# An antibody Fv on the surface of an Actinomycetota ATP-binding protein

The binder covered a mixed surface on its target, an ATP-binding protein from Actinomycetota. An aspartate-bearing loop and a pair of arginines lay among hydrophobic strands, with more acidic residues at the edge. No binder described here was made or tested; every structure and binding effect is a prediction.

Target sequence: MEIKLGIADVAREISLETEASAEELGAQLKSALADDGILEITDTKGRKVLVPARRVGFIELGSAHARPVGFGAV

Starting Fv: VH: EVQLQESGAELMKPGASVKISCKATGYVSDKYIMEWIKQRPGHSLEWIGEIISWNGLIYYNEKVKGKVTFTADASSNTAYMQLSSLTSEDSAVYYCARIELGPHYWGQGTTLTVSS VL: DIELTQSPATLSVTPGDSVSLSCRASQSVYNFLHWYQQKSHESPRLLIKYANMLVSGIPSRFSGSGSGTDFTLSINSVETEDFGVYFCQQIVRTPLTFGGGTKLDIK

Folding the sequences together gives this model.
């Protein structure tokens, strides 16, 4: 799933591909906020994006059905 | 672009309360963090805390717990910091800082003097 | 609380000199560190965000480096308008503490 992060003091959105579900990301953010901690997202290439949870303004979730209809969907 | 305007200088007696305002004007975003910073003369900057617009969470420096209260009025784009039970240790310049999803702004500072 | 130690406390230089200001954290702050300039009787001004991101409108003679616990603000060819006090701030964990500052003075 592709996601985009809006971060305080960062003008450009951060785009990354993750295996995490929307529910997993929401739980991670909520837990990190409660702990005054860091949101850590691992992309599909094993790279890690770290950001203080207080600084995450939004997480924009990609469509689960972003595959092309028909032949490309196989 | 945003400008932050803080309320004017305050002269207060010990034991009183004061409410400092910080008004954002211009093209303001609804996604921001508003921070409050204290600076006593000849001292460094001291983070008091912050209020976050997108989730409503408020964080206070433990050192000011019970002394400081943050509020905000979205209709006027104005943030407030109330200080209670004033002592001479509260005499300082108080800054507001607005952190959006890109730009970062500072108010001009409010000088608070607490003397008997 | 995360303690930030800035050194030196005062640095006296001639315009045209290049300088480096140090900020050390008591524990890792990753790259979550900001640098500010404050001139006499003015509000602080953000110079560098997230250790090395130059703020729009800040002269390119300013740069930031470091990660973890050791950070540096560099000024290539200091200009007369650069004199003032420089603060670092960590933004990883509340309270979001500032360093004690480095005063940059004209020699």
């Amino acid at each position: 799933m592709e996601i985009k992060l809006g971060i305080a003091d960062v003008a450009r959105e951060i785009s990354l591909e993750t295996e995490a579900s929307a529910e997993e990301l929401g739980a991670q953010l909520k837990s990190a906020l409660a702990d005054d901690g860091i949101l850590e997202i691992t992309d599909t290439k094993g790279r890690k994006v770290l950001v203080p949870a207080r600084r995450v303004g939004f997480i924009e979730l990609g469509s689960a059905h972003a595959r092309p209809v028909g032949f490309g969907a196989v | 672009e945003v400008q932050l305007q803080e309320s004017g200088a305050e002269l207060m007696k010990p034991g009183a309360s004061v409410k400092i305002s910080c008004k954002a004007t211009g093209y303001v975003s609804d996604k921001y963090i508003m921070e409050w910073i204290k600076q006593r003369p000849g001292h460094s900057l001291e983070w008091i805390g912050e209020i976050i617009s997108w989730n409503g969470l408020i964080y206070y420096n433990e050192k000011v717990k019970g002394k400081v209260t943050f509020t905000a009025d979205a209709s006027s784009n104005t943030a407030y910091m109330q200080l209670s039970s004033l002592t001479s240790e509260d005499s300082a310049v108080y800054y507001c800082a607005r952190i959006e999803l890109g730009p970062h702004y500072w108010g001009q500072g409010t000088t608070l003097t607490v003397s008997s | 609380d995360i303690e930030l130690t800035q050194s030196p406390a005062t640095l006296s230089v001639t315009p045209g000199d290049s300088v480096s200001l140090s900020c050390r954290a008591s524990q890792s702050v990753y790259n979550f560190l900001h640098w500010y300039q404050q001139k006499s009787h003015e509000s602080p001004r953000l110079l560098i965000k997230y250790a090395n991101m130059l703020v729009s409108g800040i002269p390119s003679r300013f740069s930031g480096s470091g990660s973890g616990t050791d950070f540096t603000l560099s000024i290539n060819s200091v200009e007369t308008e650069d004199f003032g006090v420089y603060f670092c701030q960590q933004i990883v964990r509340t309270p979001l503490t500032f360093g004690g500052g480095t005063k940059l003075d004209i020699k």

Numbering is sequential along each chain. Each mutant was built from, and compared with, the parent, meaning the best design up to that point.

At the start, the third heavy-chain loop, CDR-H3, lay along target I7, A8 and D9. Heavy-chain E50 and E35 formed salt bridges with target R54 and R55, respectively. Light-chain Y30 and F32 covered a hydrophobic patch made of target I38, L50, V51 and P52.

## CDR-H3 and the D9 loop

With heavy-chain G102->A and light-chain Y30->F installed, the binder was predicted to be far inferior. F30 still rested on target I38 and L50. G102 had skimmed target I7 and D9 through A11, whereas alanine only grazed D9, and light-chain H34 lost its hydrogen bond to D9. Heavy-chain L101 gained backbone bonds to the same loop, so the added methyl group may have shifted CDR-H3, though this pair could not establish the cause.

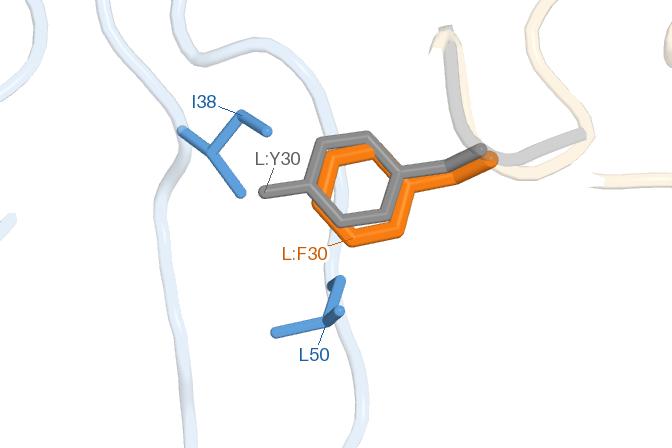
Light-chain Y30->F beside target I38 and L50, with the old side chain gray, the new one orange and target residues blue. In every panel, a dashed line is a polar contact in that particular model; the description keeps to bonds found in a majority of the models.

When heavy-chain E100->N was made, binding was expected to be poorer. Both residues formed a backbone-to-backbone hydrogen bond with target D9, and heavy-chain L101 added one to V10. These contacts did not explain the loss, although the missing negative charge may have mattered.

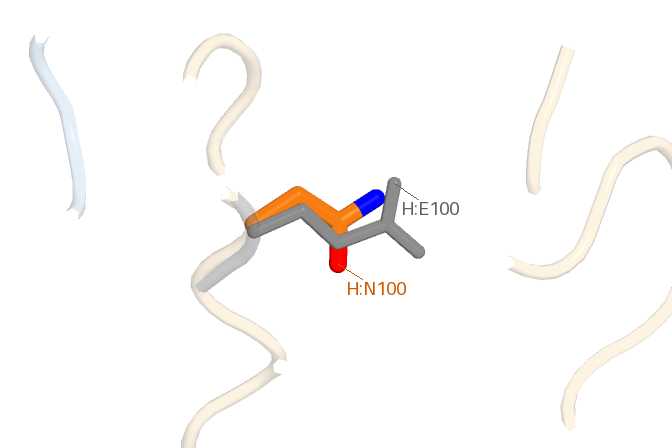
Heavy-chain E100->N, with no target residue close enough to be drawn.

After heavy-chain I99->E and light-chain F32->W, the predicted affinity was much lower. I99 had touched target A8 and D9. Glutamate bridged to target R55 but brought like charge close to D9, while the heavy-chain E35 salt bridge and the light-chain H34 hydrogen bond disappeared. W32 reached target I7 and the L50 backbone but left I38. Either repulsion or the bulkier ring could have been responsible.

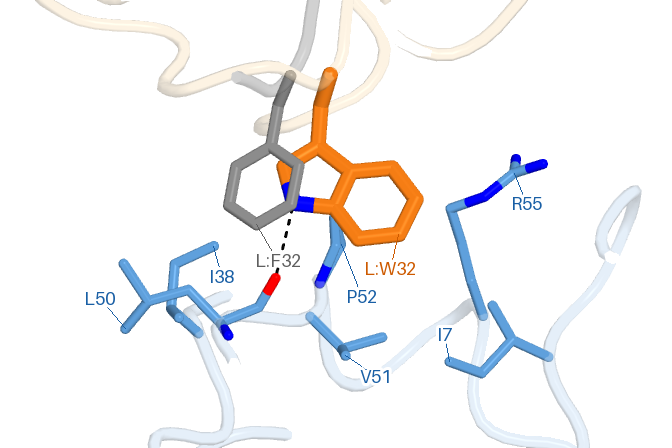
Light-chain F32->W among target I7, I38, L50, V51, P52 and R55.

The heavy-chain I99->H mutant, scored against the target, showed a predicted gain in affinity. Histidine stayed against target D9 and added a hydrogen bond that isoleucine's side chain could not make. Heavy-chain H104 lost its contacts with D9, and heavy-chain E35 its bridge to R55. A donor at position 99 apparently suited the carboxylate well enough to outweigh these losses, and this mutant became the parent.

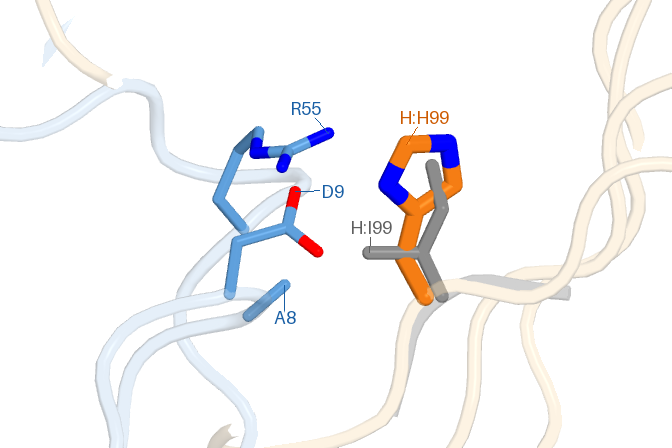
Heavy-chain I99->H beside target A8, D9 and R55.

With heavy-chain L101->N and light-chain Y50->N in place, the model predicted a much weaker binder. L101 had lain against target G6, I7, G57 and F58, and Y50 had touched V10 and hydrogen-bonded to R55 and the A8 backbone. The mutant could not be placed reliably, so its contacts were unknown. Losing hydrophobic cover was a plausible but unconfirmed cause.

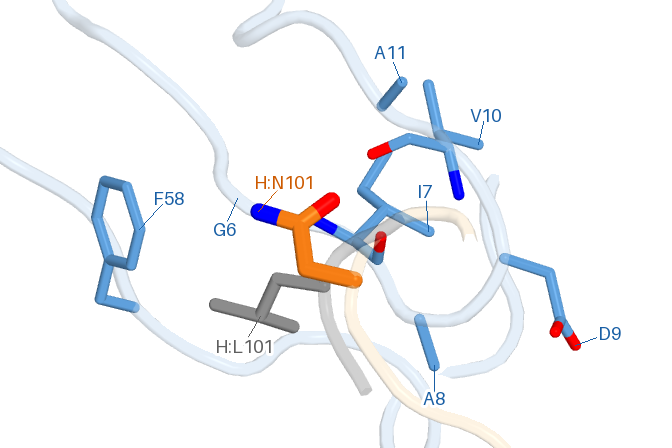
Heavy-chain L101->N near target G6, I7, A8, D9, V10, A11 and F58.

## Around R54 and R55

Once light-chain I91->L and V92->S were made, binding was predicted to be better. Leucine preserved the backbone hydrogen bond to target R54 and the contact with R55. Serine gave up valine's contact with I38 and its backbone bond to R54, and light-chain Y30 also left I38. The contacts did not account for the gain, and neither mutation could be credited alone. Both passed into the new parent.

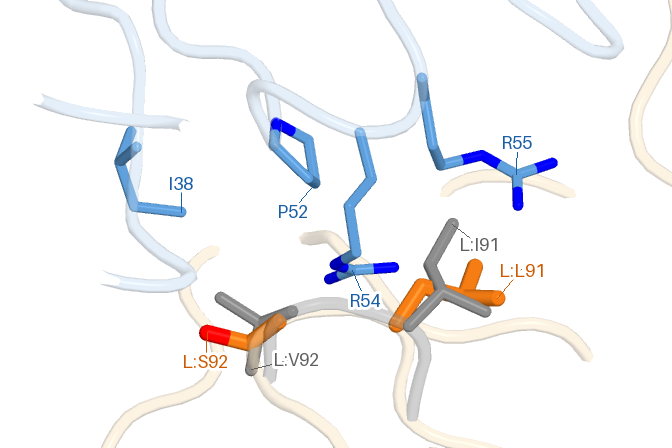
Light-chain I91->L and V92->S near target I38, P52, R54 and R55.

After heavy-chain N55->Y and light-chain L91->E, the computed affinity was far lower. N55 had only brushed target L33, while tyrosine leaned on L33 and R54 and bonded to the A53 and V56 backbone. E91 formed a salt bridge with target R55. However, heavy-chain E50 switched from R54 to R55, and light-chain H34 and K49 lost their hydrogen bonds to D9. The new contacts seemingly came at the expense of more useful ones.

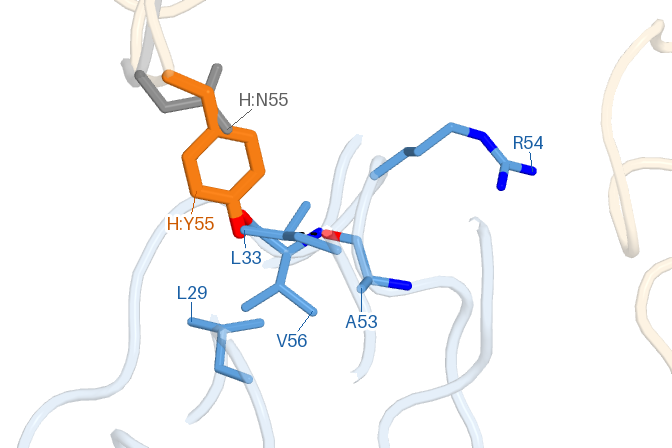
Heavy-chain N55->Y beside target L29, L33, A53, R54 and V56.

Light-chain L91->D on its own, scored against the target, gave a large predicted loss. Aspartate also bridged to target R55, but leucine's nonpolar contact was gone. So were the hydrogen bonds from light-chain H34 to target D9, Y50 to R55, and R93 to the D35 backbone. Both acids at position 91 thus coincided with the loss of the H34 bond, suggesting that a carboxylate here disturbed the surrounding polar network.

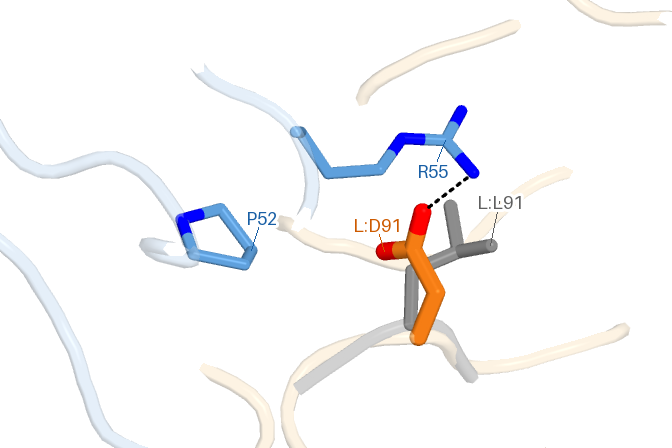
Light-chain L91->D beside target P52 and R55.

## The light chain over I38 and L50

With light-chain F32->R and L96->S installed, the binder was expected to be greatly inferior. Arginine kept target V51 and P52 and bonded to the L50 backbone, but lost phenylalanine's packing against I38 and L50. Serine lost leucine's faint contact with target R54. A charged side chain probably suited this greasy patch poorly, though position 96 may have contributed.

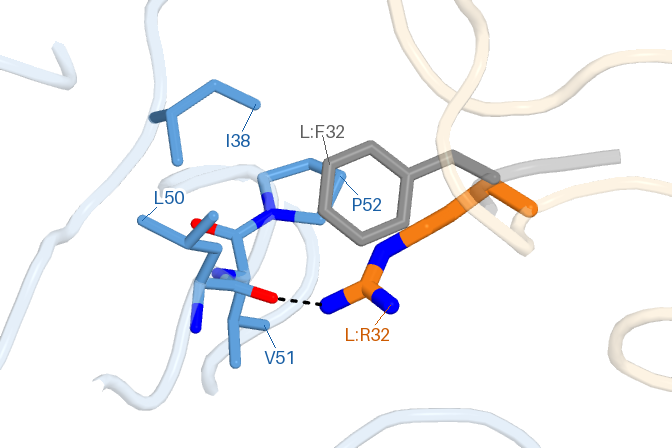
Light-chain F32->R against target I38, L50, V51 and P52.

When light-chain F32->W was combined with light-chain R93->E, predicted binding was much poorer. Tryptophan again bonded to the target L50 backbone and abandoned I38. E93 lost arginine's hydrogen bond to the D35 backbone and placed an acid near target D36. Both changes were plausible liabilities.

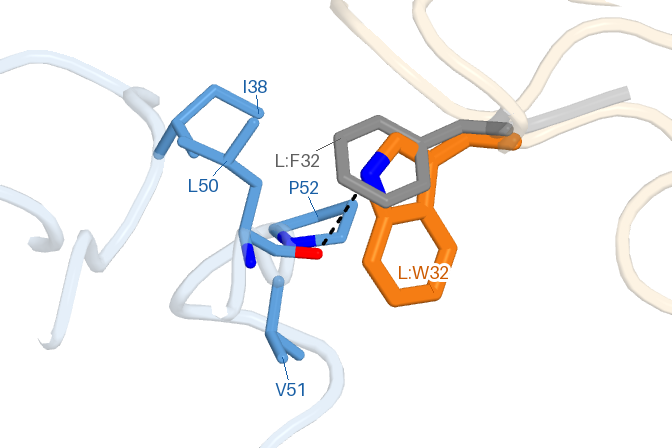
Light-chain F32->W against target I38, L50, V51 and P52.

After light-chain Y30->F alone, the predicted affinity was about the same. Either ring lay against target L50, so the hydroxyl seemed dispensable. This pointed to heavy-chain G102->A as the likelier cause of the first mutant's loss, although the parent had since changed. Y30 was retained.

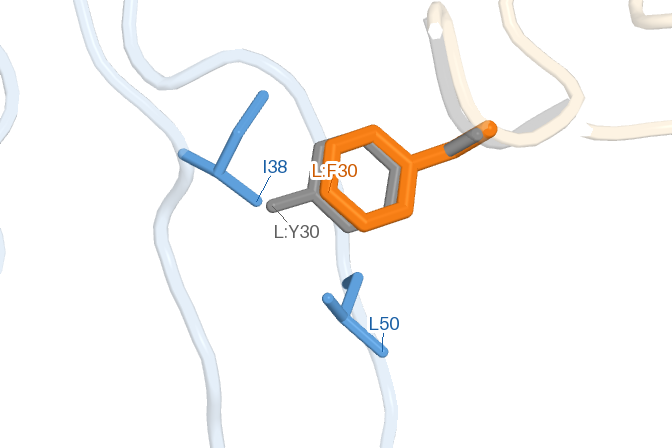
Light-chain Y30->F beside target I38 and L50.

## The flanks of D9

The heavy-chain L101->K mutant, scored against the target, showed a large predicted drop in affinity. Lysine left the G6, I7, G57 and F58 surface for target A11, gaining a salt bridge to E13 and backbone bonds to D9 and V10. These apparently could not replace leucine's hydrophobic packing, a reading that also fitted the earlier asparagine mutant.

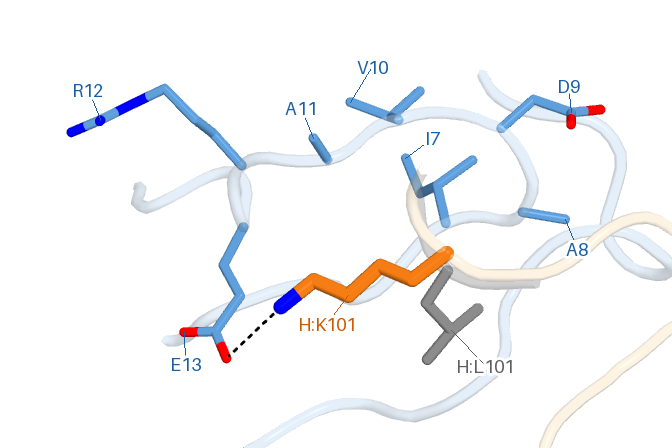
Heavy-chain L101->K along target I7, A8, D9, V10, A11, R12 and E13.

With heavy-chain I52->L and E100->D installed, the binder was predicted to be roughly equivalent. L52 still rested against target R54, and D100 kept the backbone bond to D9. Since asparagine had fared worse at position 100, charge may have mattered more there than length. The parent stayed unchanged.

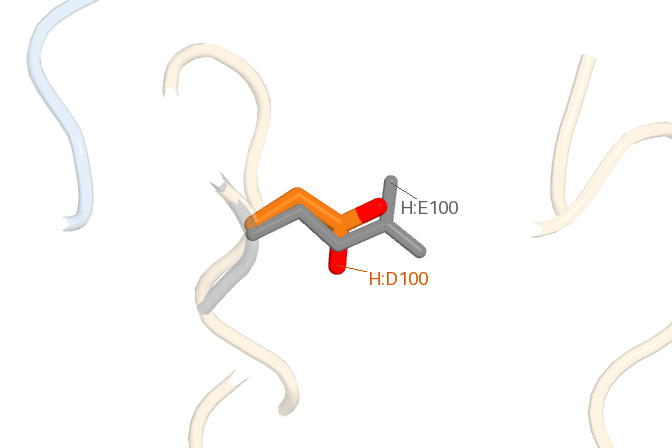
Heavy-chain E100->D, with no target residue near enough to appear.

When heavy-chain H104->V and light-chain Y50->D were made together, binding was expected to be better. Valine sat against target D9, which H104 now only grazed. D50 exchanged tyrosine's contacts with target A8, D9, V10 and R55 for a salt bridge to R55, while heavy-chain L101 extended onto A8. Unlike the acids at light-chain 91, it reached R55 with the H34 bond to D9 intact. That may explain the gain, but the mutations were not separated, and both entered the new parent.

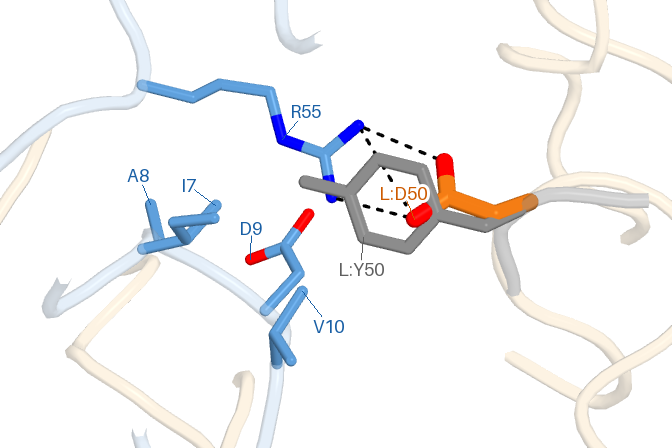
Light-chain Y50->D near target I7, A8, D9, V10 and R55.

## The D35 to I38 edge

After light-chain F32->W and T94->K, the modelled affinity was much lower. Tryptophan moved from target I38 and L50 toward I7 and V10. K94 kept the backbone bond to target D36 but lost threonine's side-chain hydrogen bond and formed no salt bridge. Every W32 mutant had lost I38 and fared far worse, which suggested a poor fit, although each carried another mutation.

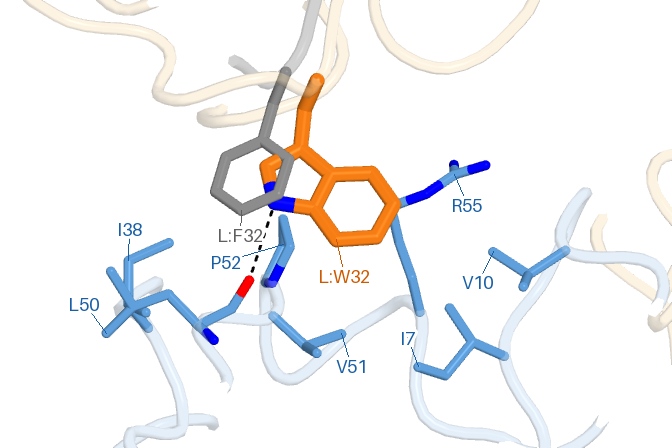
Light-chain F32->W among target I7, V10, I38, L50, V51, P52 and R55.

The light-chain R93->Y and L96->Y mutant, scored against the target, gave a large predicted loss. Y93 traded the hydrogen bond to the target D35 backbone for contact with I38. Y96 pressed against R54, which leucine had only skimmed, and heavy-chain K31 left target F58. The lost bond or crowding near R54 may have outweighed the added packing.

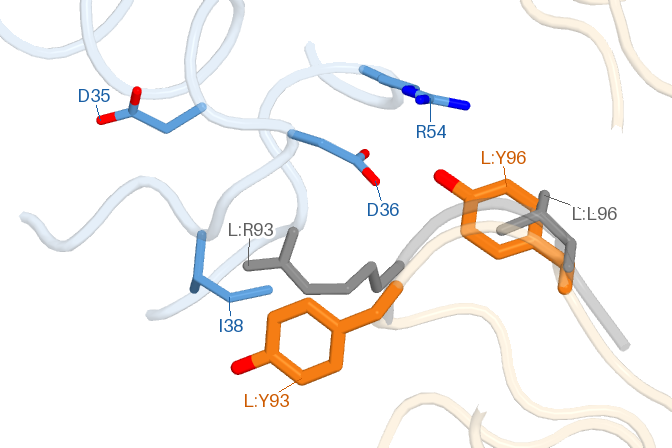
Light-chain R93->Y and L96->Y near target D35, D36, I38 and R54.

## The interface as a whole

The best design carried heavy-chain I99->H and H104->V with light-chain Y50->D, I91->L and V92->S. It was predicted to bind far better than the starting Fv, with a confidently modelled interface.

Final Fv: VH: EVQLQESGAELMKPGASVKISCKATGYVSDKYIMEWIKQRPGHSLEWIGEIISWNGLIYYNEKVKGKVTFTADASSNTAYMQLSSLTSEDSAVYYCARHELGPVYWGQGTTLTVSS VL: DIELTQSPATLSVTPGDSVSLSCRASQSVYNFLHWYQQKSHESPRLLIKDANMLVSGIPSRFSGSGSGTDFTLSINSVETEDFGVYFCQQLSRTPLTFGGGTKLDIK

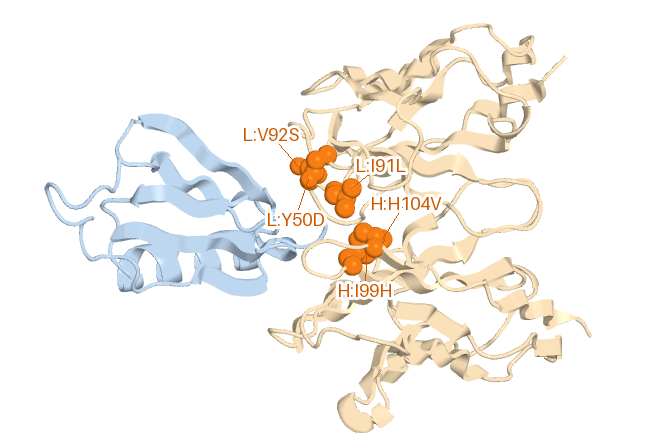
The final complex, with the target pale blue, the binder pale orange and side chains that differ from the start shown as orange spheres.

The predictions favored surrounding target D9 with hydrogen-bond donors, namely heavy-chain H99 and light-chain H34 and K49, with heavy-chain V104 alongside. They favored acids at heavy-chain 50 for target R54 and light-chain 50 for R55, and an acid at heavy-chain 100 for less clear reasons. The hydrophobic strands were best served by leucine at heavy-chain 101, phenylalanine at light-chain 32 and an aromatic ring at light-chain 30. Heavy-chain W54, never varied, covered target R55 through G57, while light-chain R93 and T94 held the D35 and D36 edge.

The clearest things to avoid were an acid at light-chain 91 and lysine at heavy-chain 101. Paired mutations also argued, less firmly, against enlarging heavy-chain G102, placing an acid at heavy-chain 99, or replacing light-chain F32, R93 or T94. New salt bridges were generally disfavored when they cost the hydrogen bonds around D9 or the packing over the hydrophobic strands.